The target is dihydrofolate reductase, the enzyme that makes tetrahydrofolate: MISMIAAFSKGRVIGKDGEMPWHLPADLKHFKNVTSGHPVLMGRKTFESIGRPLPKRQNIVLTRDKDFTSQGIEVIHDFSEVDPLMADEKEFFVIGGATIYEQLMKKAERLYITEIEATFEGDTHFPPISDLEWKVVSSEKGIVDEKNPYPHTFIIYERI
The starting binder is a 73-residue, three-helix minibinder: DIAEEVEEMFDAAVDAFWDIFENRDNGAEKADEIASDYYFIKKQRRRARRVKNPEEKKKILEDFKKIAEKLSQ

Predicted starting complex, target first:
Amino acid sequence: MISMIAAFSKGRVIGKDGEMPWHLPADLKHFKNVTSGHPVLMGRKTFESIGRPLPKRQNIVLTRDKDFTSQGIEVIHDFSEVDPLMADEKEFFVIGGATIYEQLMKKAERLYITEIEATFEGDTHFPPISDLEWKVVSSEKGIVDEKNPYPHTFIIYERI
Amino acid sequence: DIAEEVEEMFDAAVDAFWDIFENRDNGAEKADEIASDYYFIKKQRRRARRVKNPEEKKKILEDFKKIAEKLSQ
Repeated sequence: MISMIAAFSKGRVIGKDGEMPWHLPADLKHFKNVTSGHPVLMGRKTFESIGRPLPKRQNIVLTRDKDFTSQGIEVIHDFSEVDPLMADEKEFFVIGGATIYEQLMKKAERLYITEIEATFEGDTHFPPISDLEWKVVSSEKGIVDEKNPYPHTFIIYERI
Repeated sequence: DIAEEVEEMFDAAVDAFWDIFENRDNGAEKADEIASDYYFIKKQRRRARRVKNPEEKKKILEDFKKIAEKLSQ
């Protein structure tokens, strides 16, 4: 089962110049709680942004660079290599970037979305979430405080 | 070389961050503080890569050292 996890601001902005525009510690904690103990799939730019393999998870990096290797990760070079990974009954998380989300959206059964109620400049976006294809099954407002200054909502979508 | 030293300290700070953030029970307040350090580490690395002035790079390197020491406690 393929799930996606992402945080985005108004207009589905997920990044600008290879970085998240916001500082929201509650979202990072949410990411840890949802994905810990599950396989994660990411593009090379997302892996380099994280800086190391995420602990307690199988880390899979998709890249066209056939010479790319890194300790503690599994590297694949084609989206067709994802299908054998889905043969397990366990939840498998796509964690970014924009190209990986876009290419695997059709295969996803669940979306874990943090909607951030703020406007940021961005050059990368999460794919559109059609209410003809996706239904909200959970919606929980996050706590706004000094360290988490943006209103945000943790939403789970399931494919209709 | 100062640029190489910045990258080495980034790697050390990121390792310390993930080890603490993922592997220790830190309580809610401390977990928020540690998560905020991650955003700061990434921001400072990008600044260090753009900045040409060696003295500005040294200041960013000092920031990495402080965070790595903090996260080692």

Both the shapes and the verdicts described here are computed; nothing has been measured in a laboratory.

The site combines a target helix, carrying P25, L28, K29, K32 and N33, with loops around it. One loop offers E19, M20, W22, H23 and L24; another offers G51, R52, L54, P55 and R57; K147 and N148 lie at an edge. It is a surface of greasy patches ringed by charge, mostly positive. The starting binder meets it with helices 1 and 2. Each round makes substitutions in the parent, the best design so far. Try to answer before reading on.

Does combining F21L, E29H and D32I cost us anything in predicted binding? In helix 1, F21 packs against target L28, K29 and K32, and its backbone hydrogen-bonds to K32. Loop residue E29 only grazes target K147. In helix 2, D32 forms a salt bridge with target K29, though it also sits near the like-charged D145.

Yes, the predicted loss is large, and the parent stays. The model can't place this variant with confidence, so there are no new contacts to read. Isoleucine has no charge to offer K29, which may contribute, but the three changes can't be separated.

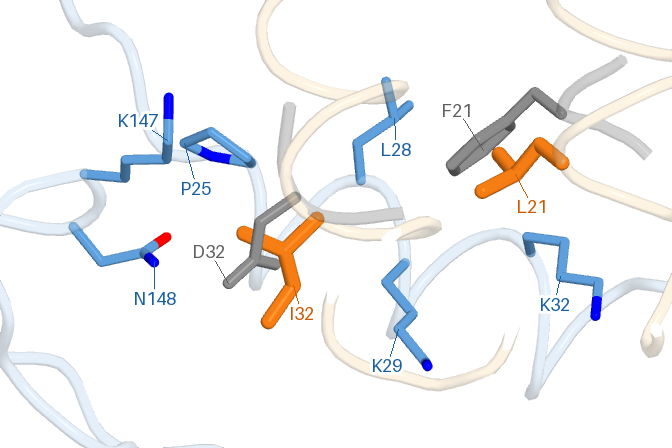
F21L and D32I near target P25, L28, K29, K32, K147 and N148, with old side chains gray, new ones orange and target residues blue. Dashes in these pictures mark polar contacts in a single prediction; the text follows the consensus of the predictions, so the two can differ.

True or false: N26L, E33D and R46Q together strengthen predicted binding. Loop residue N26 has no steady contact. In helix 2, E33 just brushes target K147, while R46 lies against target E19.

True, predicted binding improves, and this variant becomes the parent. D33 now forms a salt bridge with K147, Q46 keeps its contact with E19, and L26 still touches nothing steadily. Nearby, D32 gains contacts with P25, K147 and N148, while A35 loses L28. The new charge pair at K147 is a plausible help, though not an isolated one.

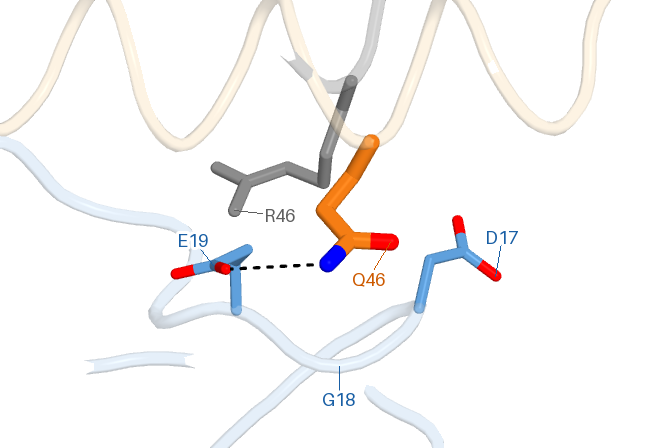
R46Q beside target D17, G18 and E19.

Claim: the variant with V14E, F21N and E22Q is predicted to bind better than the parent. Agree or disagree? All three sit in helix 1. V14 packs against target G51 and R52; F21 covers L28, K29 and K32. E22 touches K32 and P55, forms a salt bridge with R57, and hydrogen-bonds to K56 through its backbone.

Disagree; it is predicted to bind far worse, and the parent stays. No reliable pose emerges. Glutamine lacks the charge that E22 offers R57, which may be part of the trouble, but the round doesn't isolate it.

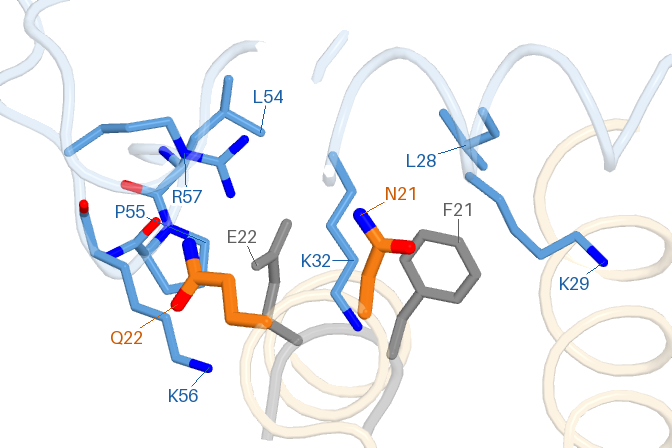
F21N and E22Q laid onto the parent's pose, near target L28, K29, K32, L54, P55, K56 and R57.

True or false: with R24I and K43R, the binder is no longer predicted to bind as well as the parent. R24, in the loop after helix 1, has no steady contact, and K43 in helix 2 merely skims target H23.

False; it is predicted to bind better, and it becomes the parent. The backbone of I24 now hydrogen-bonds to target K32, and L26 settles against K29 and K32. R43 has no steady contact here. Some contacts disappear, including D32 with K147. Removing a positive charge close to K32 may help, but the two substitutions arrive together.

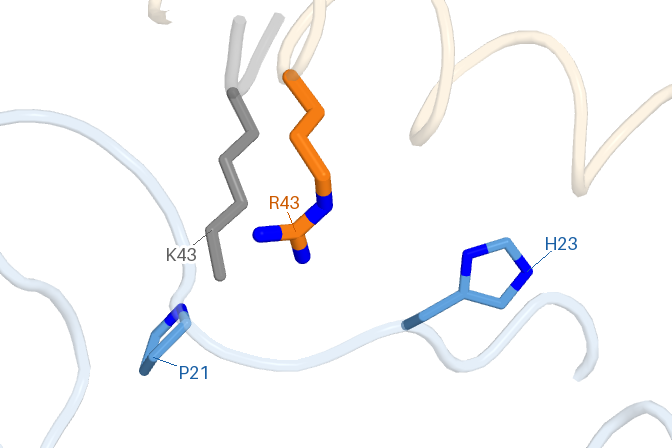
K43R near target P21 and H23.

Does the set F21I, Y38T and Y39M cost us any predicted binding? F21 still covers target L28, K29 and K32. In helix 2, Y38 rests on L28, while Y39 packs among W22, H23, L24, P25 and L28, its side chain hydrogen-bonding to the backbone of L24.

Yes, a great deal is lost, and the parent stays. The variant has no trustworthy pose. Three aromatic rings vanish at once from a greasy surface, a likely cause that can't be assigned to any one of them.

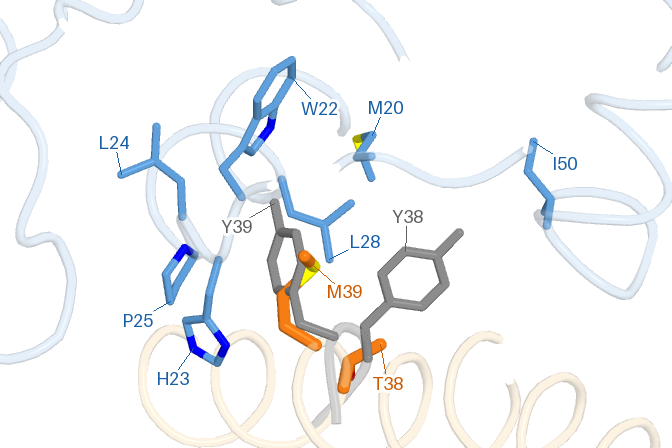
Y38T and Y39M laid onto the parent's pose, near target M20, W22, H23, L24, P25, L28 and I50.

True or false: E22Q, D32K and Y39L together strengthen predicted binding. E22 pairs with target R57 and also hydrogen-bonds to S36. D32 pairs with K29, touches P25 and hydrogen-bonds to N148. Y39 holds the same place as before.

False; predicted binding gets much weaker, and the parent stays. Again the model settles on no dependable pose. A lysine at binder position 32 would bring positive charge toward target K29, a probable penalty, though its companions may matter as much.

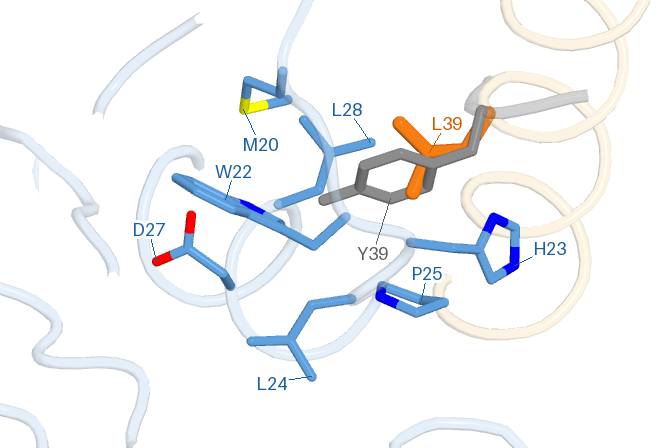
Y39L near target M20, W22, H23, L24, P25, D27 and L28.

Claim: L26S, D32Y, A35Y and S36K give a better predicted binder than the parent. Agree or disagree? L26 packs against target K29, K32 and N33. D32 keeps its salt bridge with K29, A35 fits against P25 and L28, and S36 hydrogen-bonds to H23.

Disagree; it is predicted to be far worse, and the parent stays. There is no confident placement to inspect. Tyrosine is much bulkier than the alanine at position 35, so crowding is one possible reason among four changes.

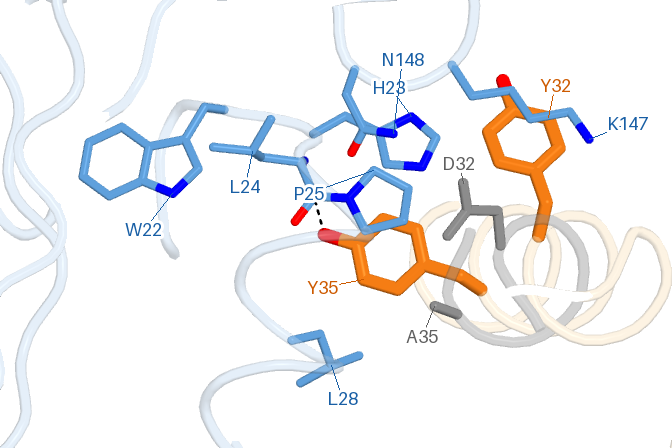
D32Y and A35Y near target W22, H23, L24, P25, L28, K147 and N148.

True or false: with D11L, S36D, K42T and F64L, the binder is predicted to bind less well than the parent. D11 in helix 1 and F64 in helix 3 have no steady contact. S36 hydrogen-bonds to target H23. K42 forms a salt bridge with E19 and hydrogen bonds with S49, including its backbone.

False; it is predicted to bind better, and it becomes the parent. L11 now packs against G51, and D36 both hydrogen-bonds to H23 and lies against it. T42 only grazes S49, and L64 touches nothing. Elsewhere, Y39 gains M20. The added contacts seem to outweigh the loss of K42's, but no single change earns the credit.

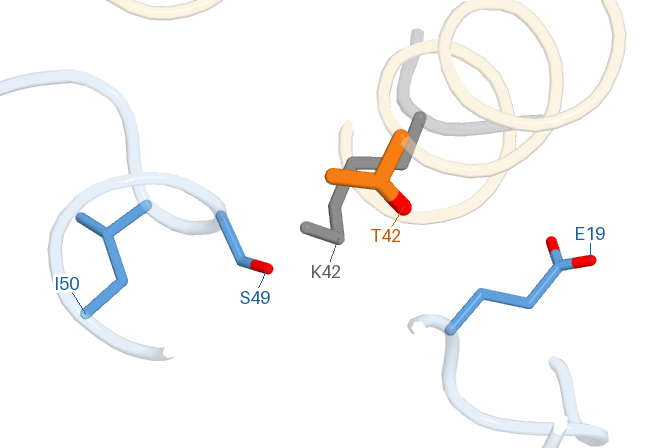
K42T near target E19, S49 and I50.

Does introducing L26S, A35T, F40Y and R45M cost us anything in predicted binding? L26 packs against target K29 and K32, with a backbone hydrogen bond to K29. A35 touches P25 and L28, F40 skims H23, and R45's side chain hydrogen-bonds to the backbone of E48.

Yes, the predicted loss is large, and the parent stays. S26 keeps the backbone bond and gains one to N33, but loses its packing. T35 keeps its neighbors; Y40 and M45 hold nothing steadily. W18 also loses I50. Serine's small, polar side chain may cover the site poorly, though R45's lost bond could matter too.

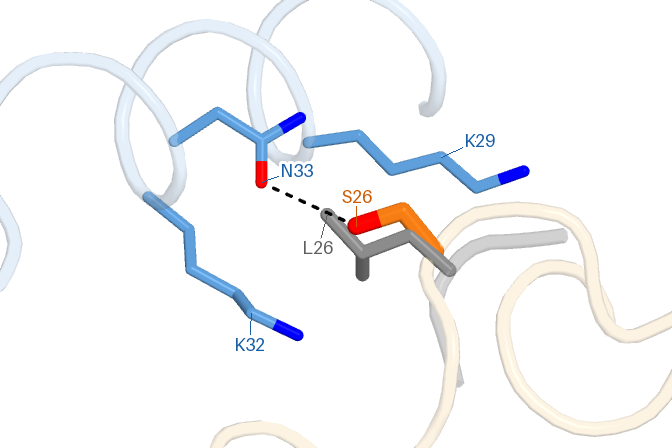
L26S near target K29, K32 and N33.

True or false: E4K, I34V and Y38F strengthen predicted binding. E4 and I34 have no steady target contact; Y38 packs against target L28.

False; predicted binding is essentially unchanged, and the parent stays. F38 still rests on L28, and the other two positions remain out of contact. Phenylalanine keeps the aromatic ring, which probably explains the tolerance.

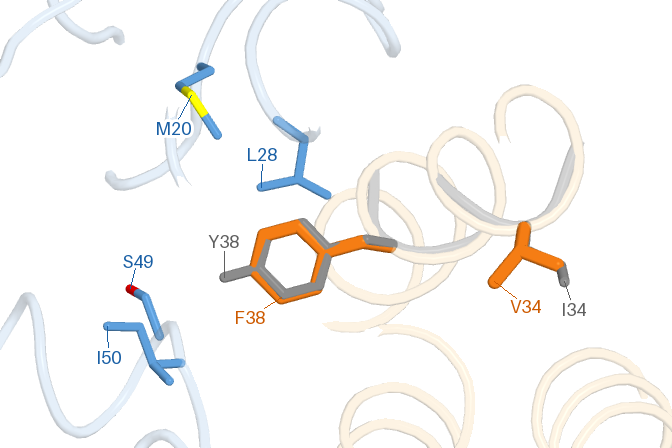
I34V and Y38F near target M20, L28, S49 and I50.

Claim: with V14Y and L26A, the variant is a better predicted binder than the parent. Agree or disagree? V14 packs against target G51, and L26 against K29 and K32.

Disagree; it is predicted to bind far worse, and the parent stays. Y14 reaches I50 and R52 instead, while A26 only brushes K29 and N33. L11 loses G51, and W18 loses both I50 and R52. The larger tyrosine may disturb its neighbors, but the shrunken side chain at 26 is an equally open explanation.

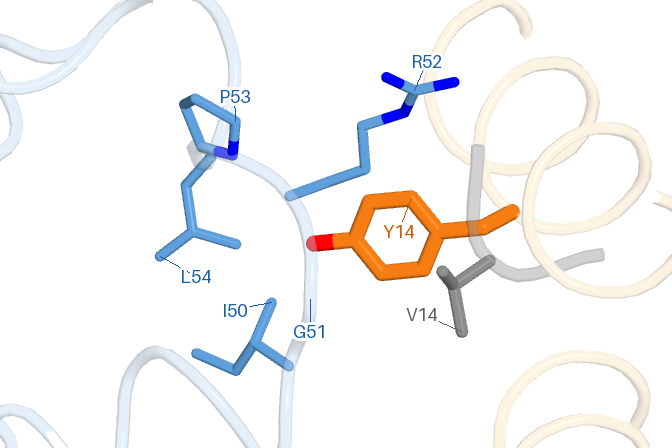
V14Y near target I50, G51, R52, P53 and L54.

True or false: with Y38F and V51T, the binder no longer matches the parent's predicted binding. Y38 rests on target L28; V51, in the loop before helix 3, has no steady contact.

False; it is predicted to bind about as well, and the parent stays. F38 keeps L28 and adds I50, while T51 remains out of contact. Once more, the ring seems to matter more than tyrosine's hydroxyl.

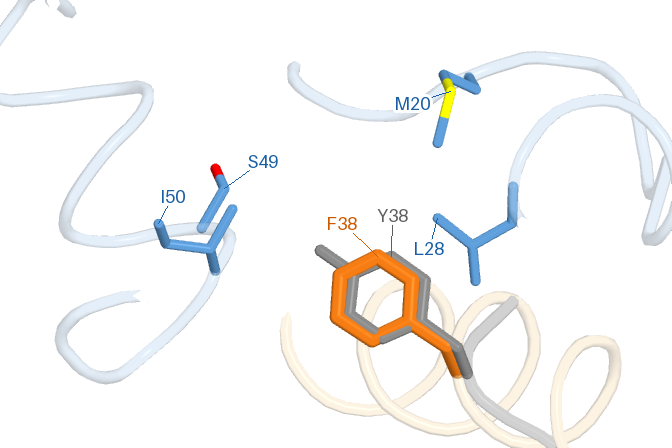
Y38F near target M20, L28, S49 and I50.

Does pairing Y39W with R50A cost us any predicted binding? Y39 packs among target M20, W22, H23 and L24, and its side chain hydrogen-bonds to the backbone of L24. R50, late in helix 2, forms a salt bridge with E19.

Yes, much is lost, and the parent stays. W39 keeps only M20 and H23, and A50 touches nothing. D32 also loses N148, although D36 gains a salt bridge with K147. Being aromatic is apparently not enough at 39, though the missing charge at 50 may share the blame.

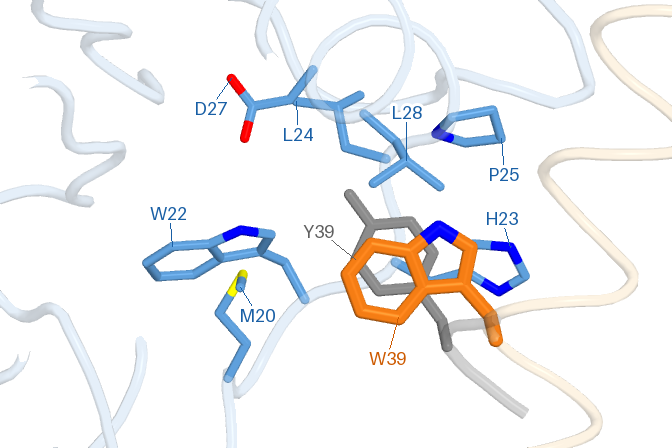
Y39W near target M20, W22, H23, L24, P25, D27 and L28.

True or false: L11T and Y39H strengthen predicted binding. L11 packs against target G51, and Y39 sits in its usual cluster, bonded to the backbone of L24.

False; predicted binding gets far weaker, and the parent stays. T11 has no steady contact, and H39 keeps only H23. R43 loses its salt bridge with E19. Histidine is smaller and more polar than tyrosine, a reasonable but unisolated explanation.

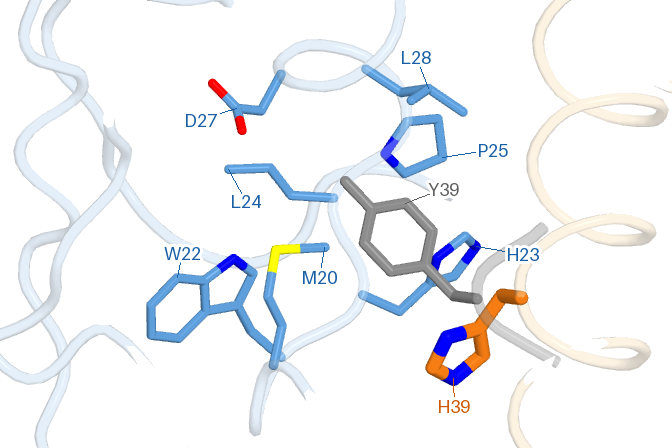
Y39H near target M20, W22, H23, L24, P25, D27 and L28.

Claim: the D19N, G27T and K30D variant is predicted to beat the parent. Agree or disagree? D19 in helix 1 forms a salt bridge with target R52; G27 and K30 have no steady contact.

Disagree; it is about equal, and the parent stays. N19 hydrogen-bonds to R52, and the other two still touch nothing. The hydrogen bond may be an adequate substitute for the salt bridge.

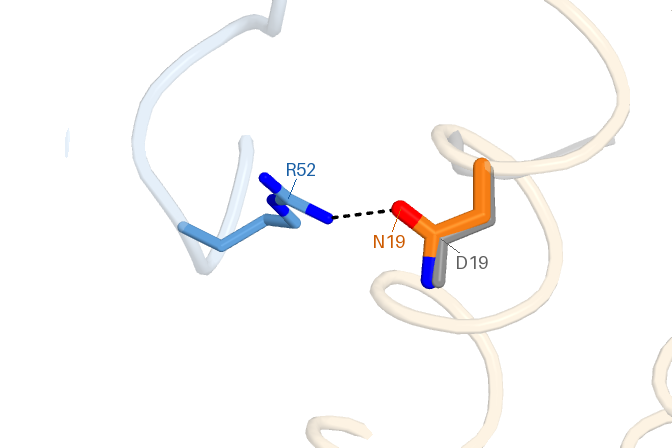
D19N beside target R52.

True or false: with F10H and I24W, the binder is predicted to bind less well than the parent. F10 in helix 1 packs against target G51, and I24's backbone hydrogen-bonds to K32.

True, it is predicted to bind far less well, and the parent stays. H10 has no steady contact; W24 only grazes K32 and loses the backbone bond. Histidine is more polar than phenylalanine, which may weaken this greasy edge, but W24 could be responsible as well.

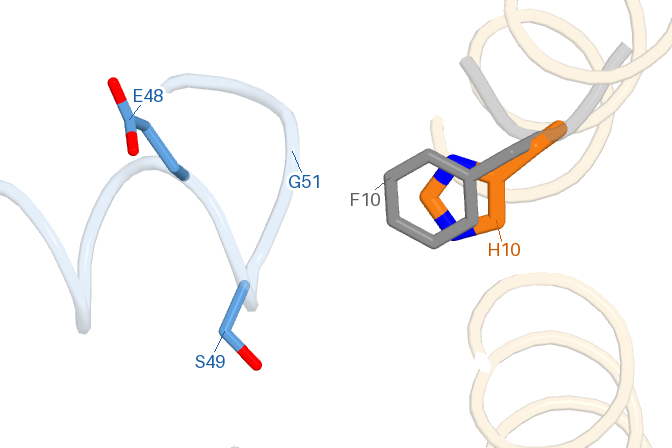
F10H near target E48, S49 and G51.

Does the trio F17Y, Y39L and R43E cost us anything in predicted binding? F17 packs against target L28, and Y39 keeps its cluster. R43 forms a salt bridge with E19, and hydrogen-bonds to H23 and to the backbones of M20 and P21.

Yes, the predicted loss is large, and the parent stays. The model finds no pose it trusts. Glutamate at 43 would set negative charge against E19, a likely problem, though not a proven sole cause.

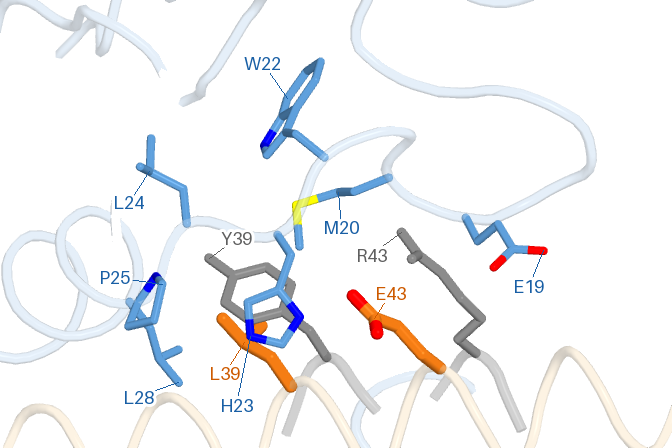
Y39L and R43E near target E19, M20, W22, H23, L24, P25 and L28.

True or false: E22K, D36E, Y38I and K59A strengthen predicted binding. E22 pairs with target R57 and touches K32 and P55. D36 hydrogen-bonds to H23, Y38 packs against L28, and K59 in helix 3 has no steady contact.

False; predicted binding gets far weaker, and the parent stays. No firm pose is available. Lysine at 22 would meet the positive charges of K32 and R57, a plausible source of repulsion within a four-part change.

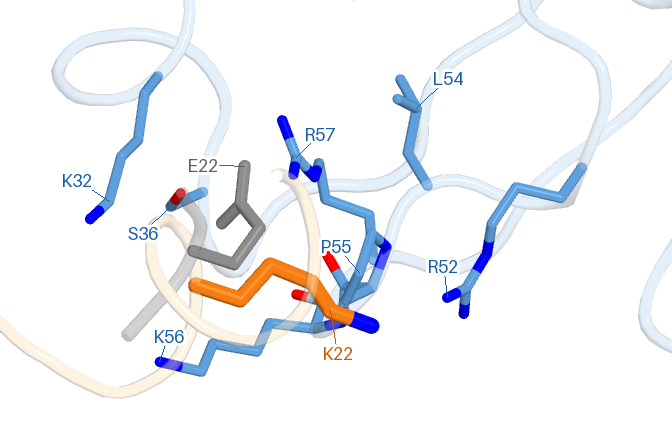
E22K laid onto the parent's pose, near target K32, S36, R52, L54, P55, K56 and R57.

The overall best is therefore the parent set by D11L, S36D, K42T and F64L, which also carries N26L, E33D, R46Q, R24I and K43R. It is predicted to bind far better than the starting design: DIAEEVEEMFLAAVDAFWDIFENIDLGAEKADDIADDYYFITRQRQRARRVKNPEEKKKILEDLKKIAEKLSQ

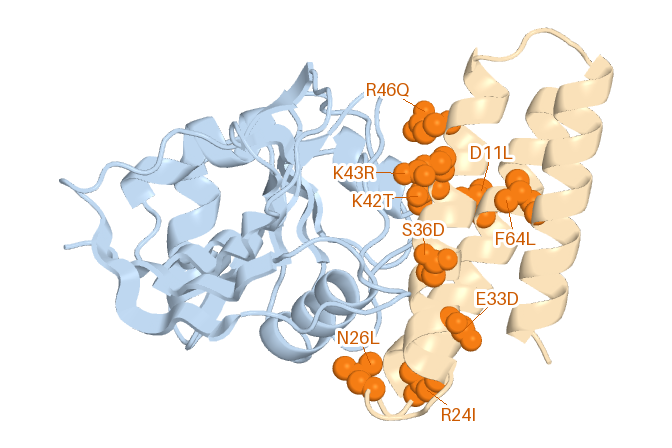
The whole final complex, with the target pale blue, the binder pale orange, and side chains that differ from the start as orange spheres.

What does this target want from a binder? The predictions favor a greasy face on helix 1, with F10, L11 and V14 near target G51, W18 by I50 and P55, and F17 and F21 over L28. On helix 2, they favor tyrosine at 39: methionine, leucine, tryptophan and histidine all appear only in losing rounds, always with other changes. Position 38 looks more forgiving, since phenylalanine holds binding twice, while threonine and isoleucine appear only in losing sets. L26 belongs to the best design, and its replacements, serine and alanine, fall in rounds that lose.

Charge should answer charge. The predictions favor acids at 22, 32 and 33, facing R57, K29 and K147, and arginines at 43 and 50, facing E19. At 19, asparagine serves about as well as aspartate. The changes to avoid are positive charge at 22 or 32, negative charge at 43, and bulk at 35, though each was tried only in company. Positions without steady contact, such as 4, 27, 30, 34 and 51, appear tolerant of the substitutions tried there.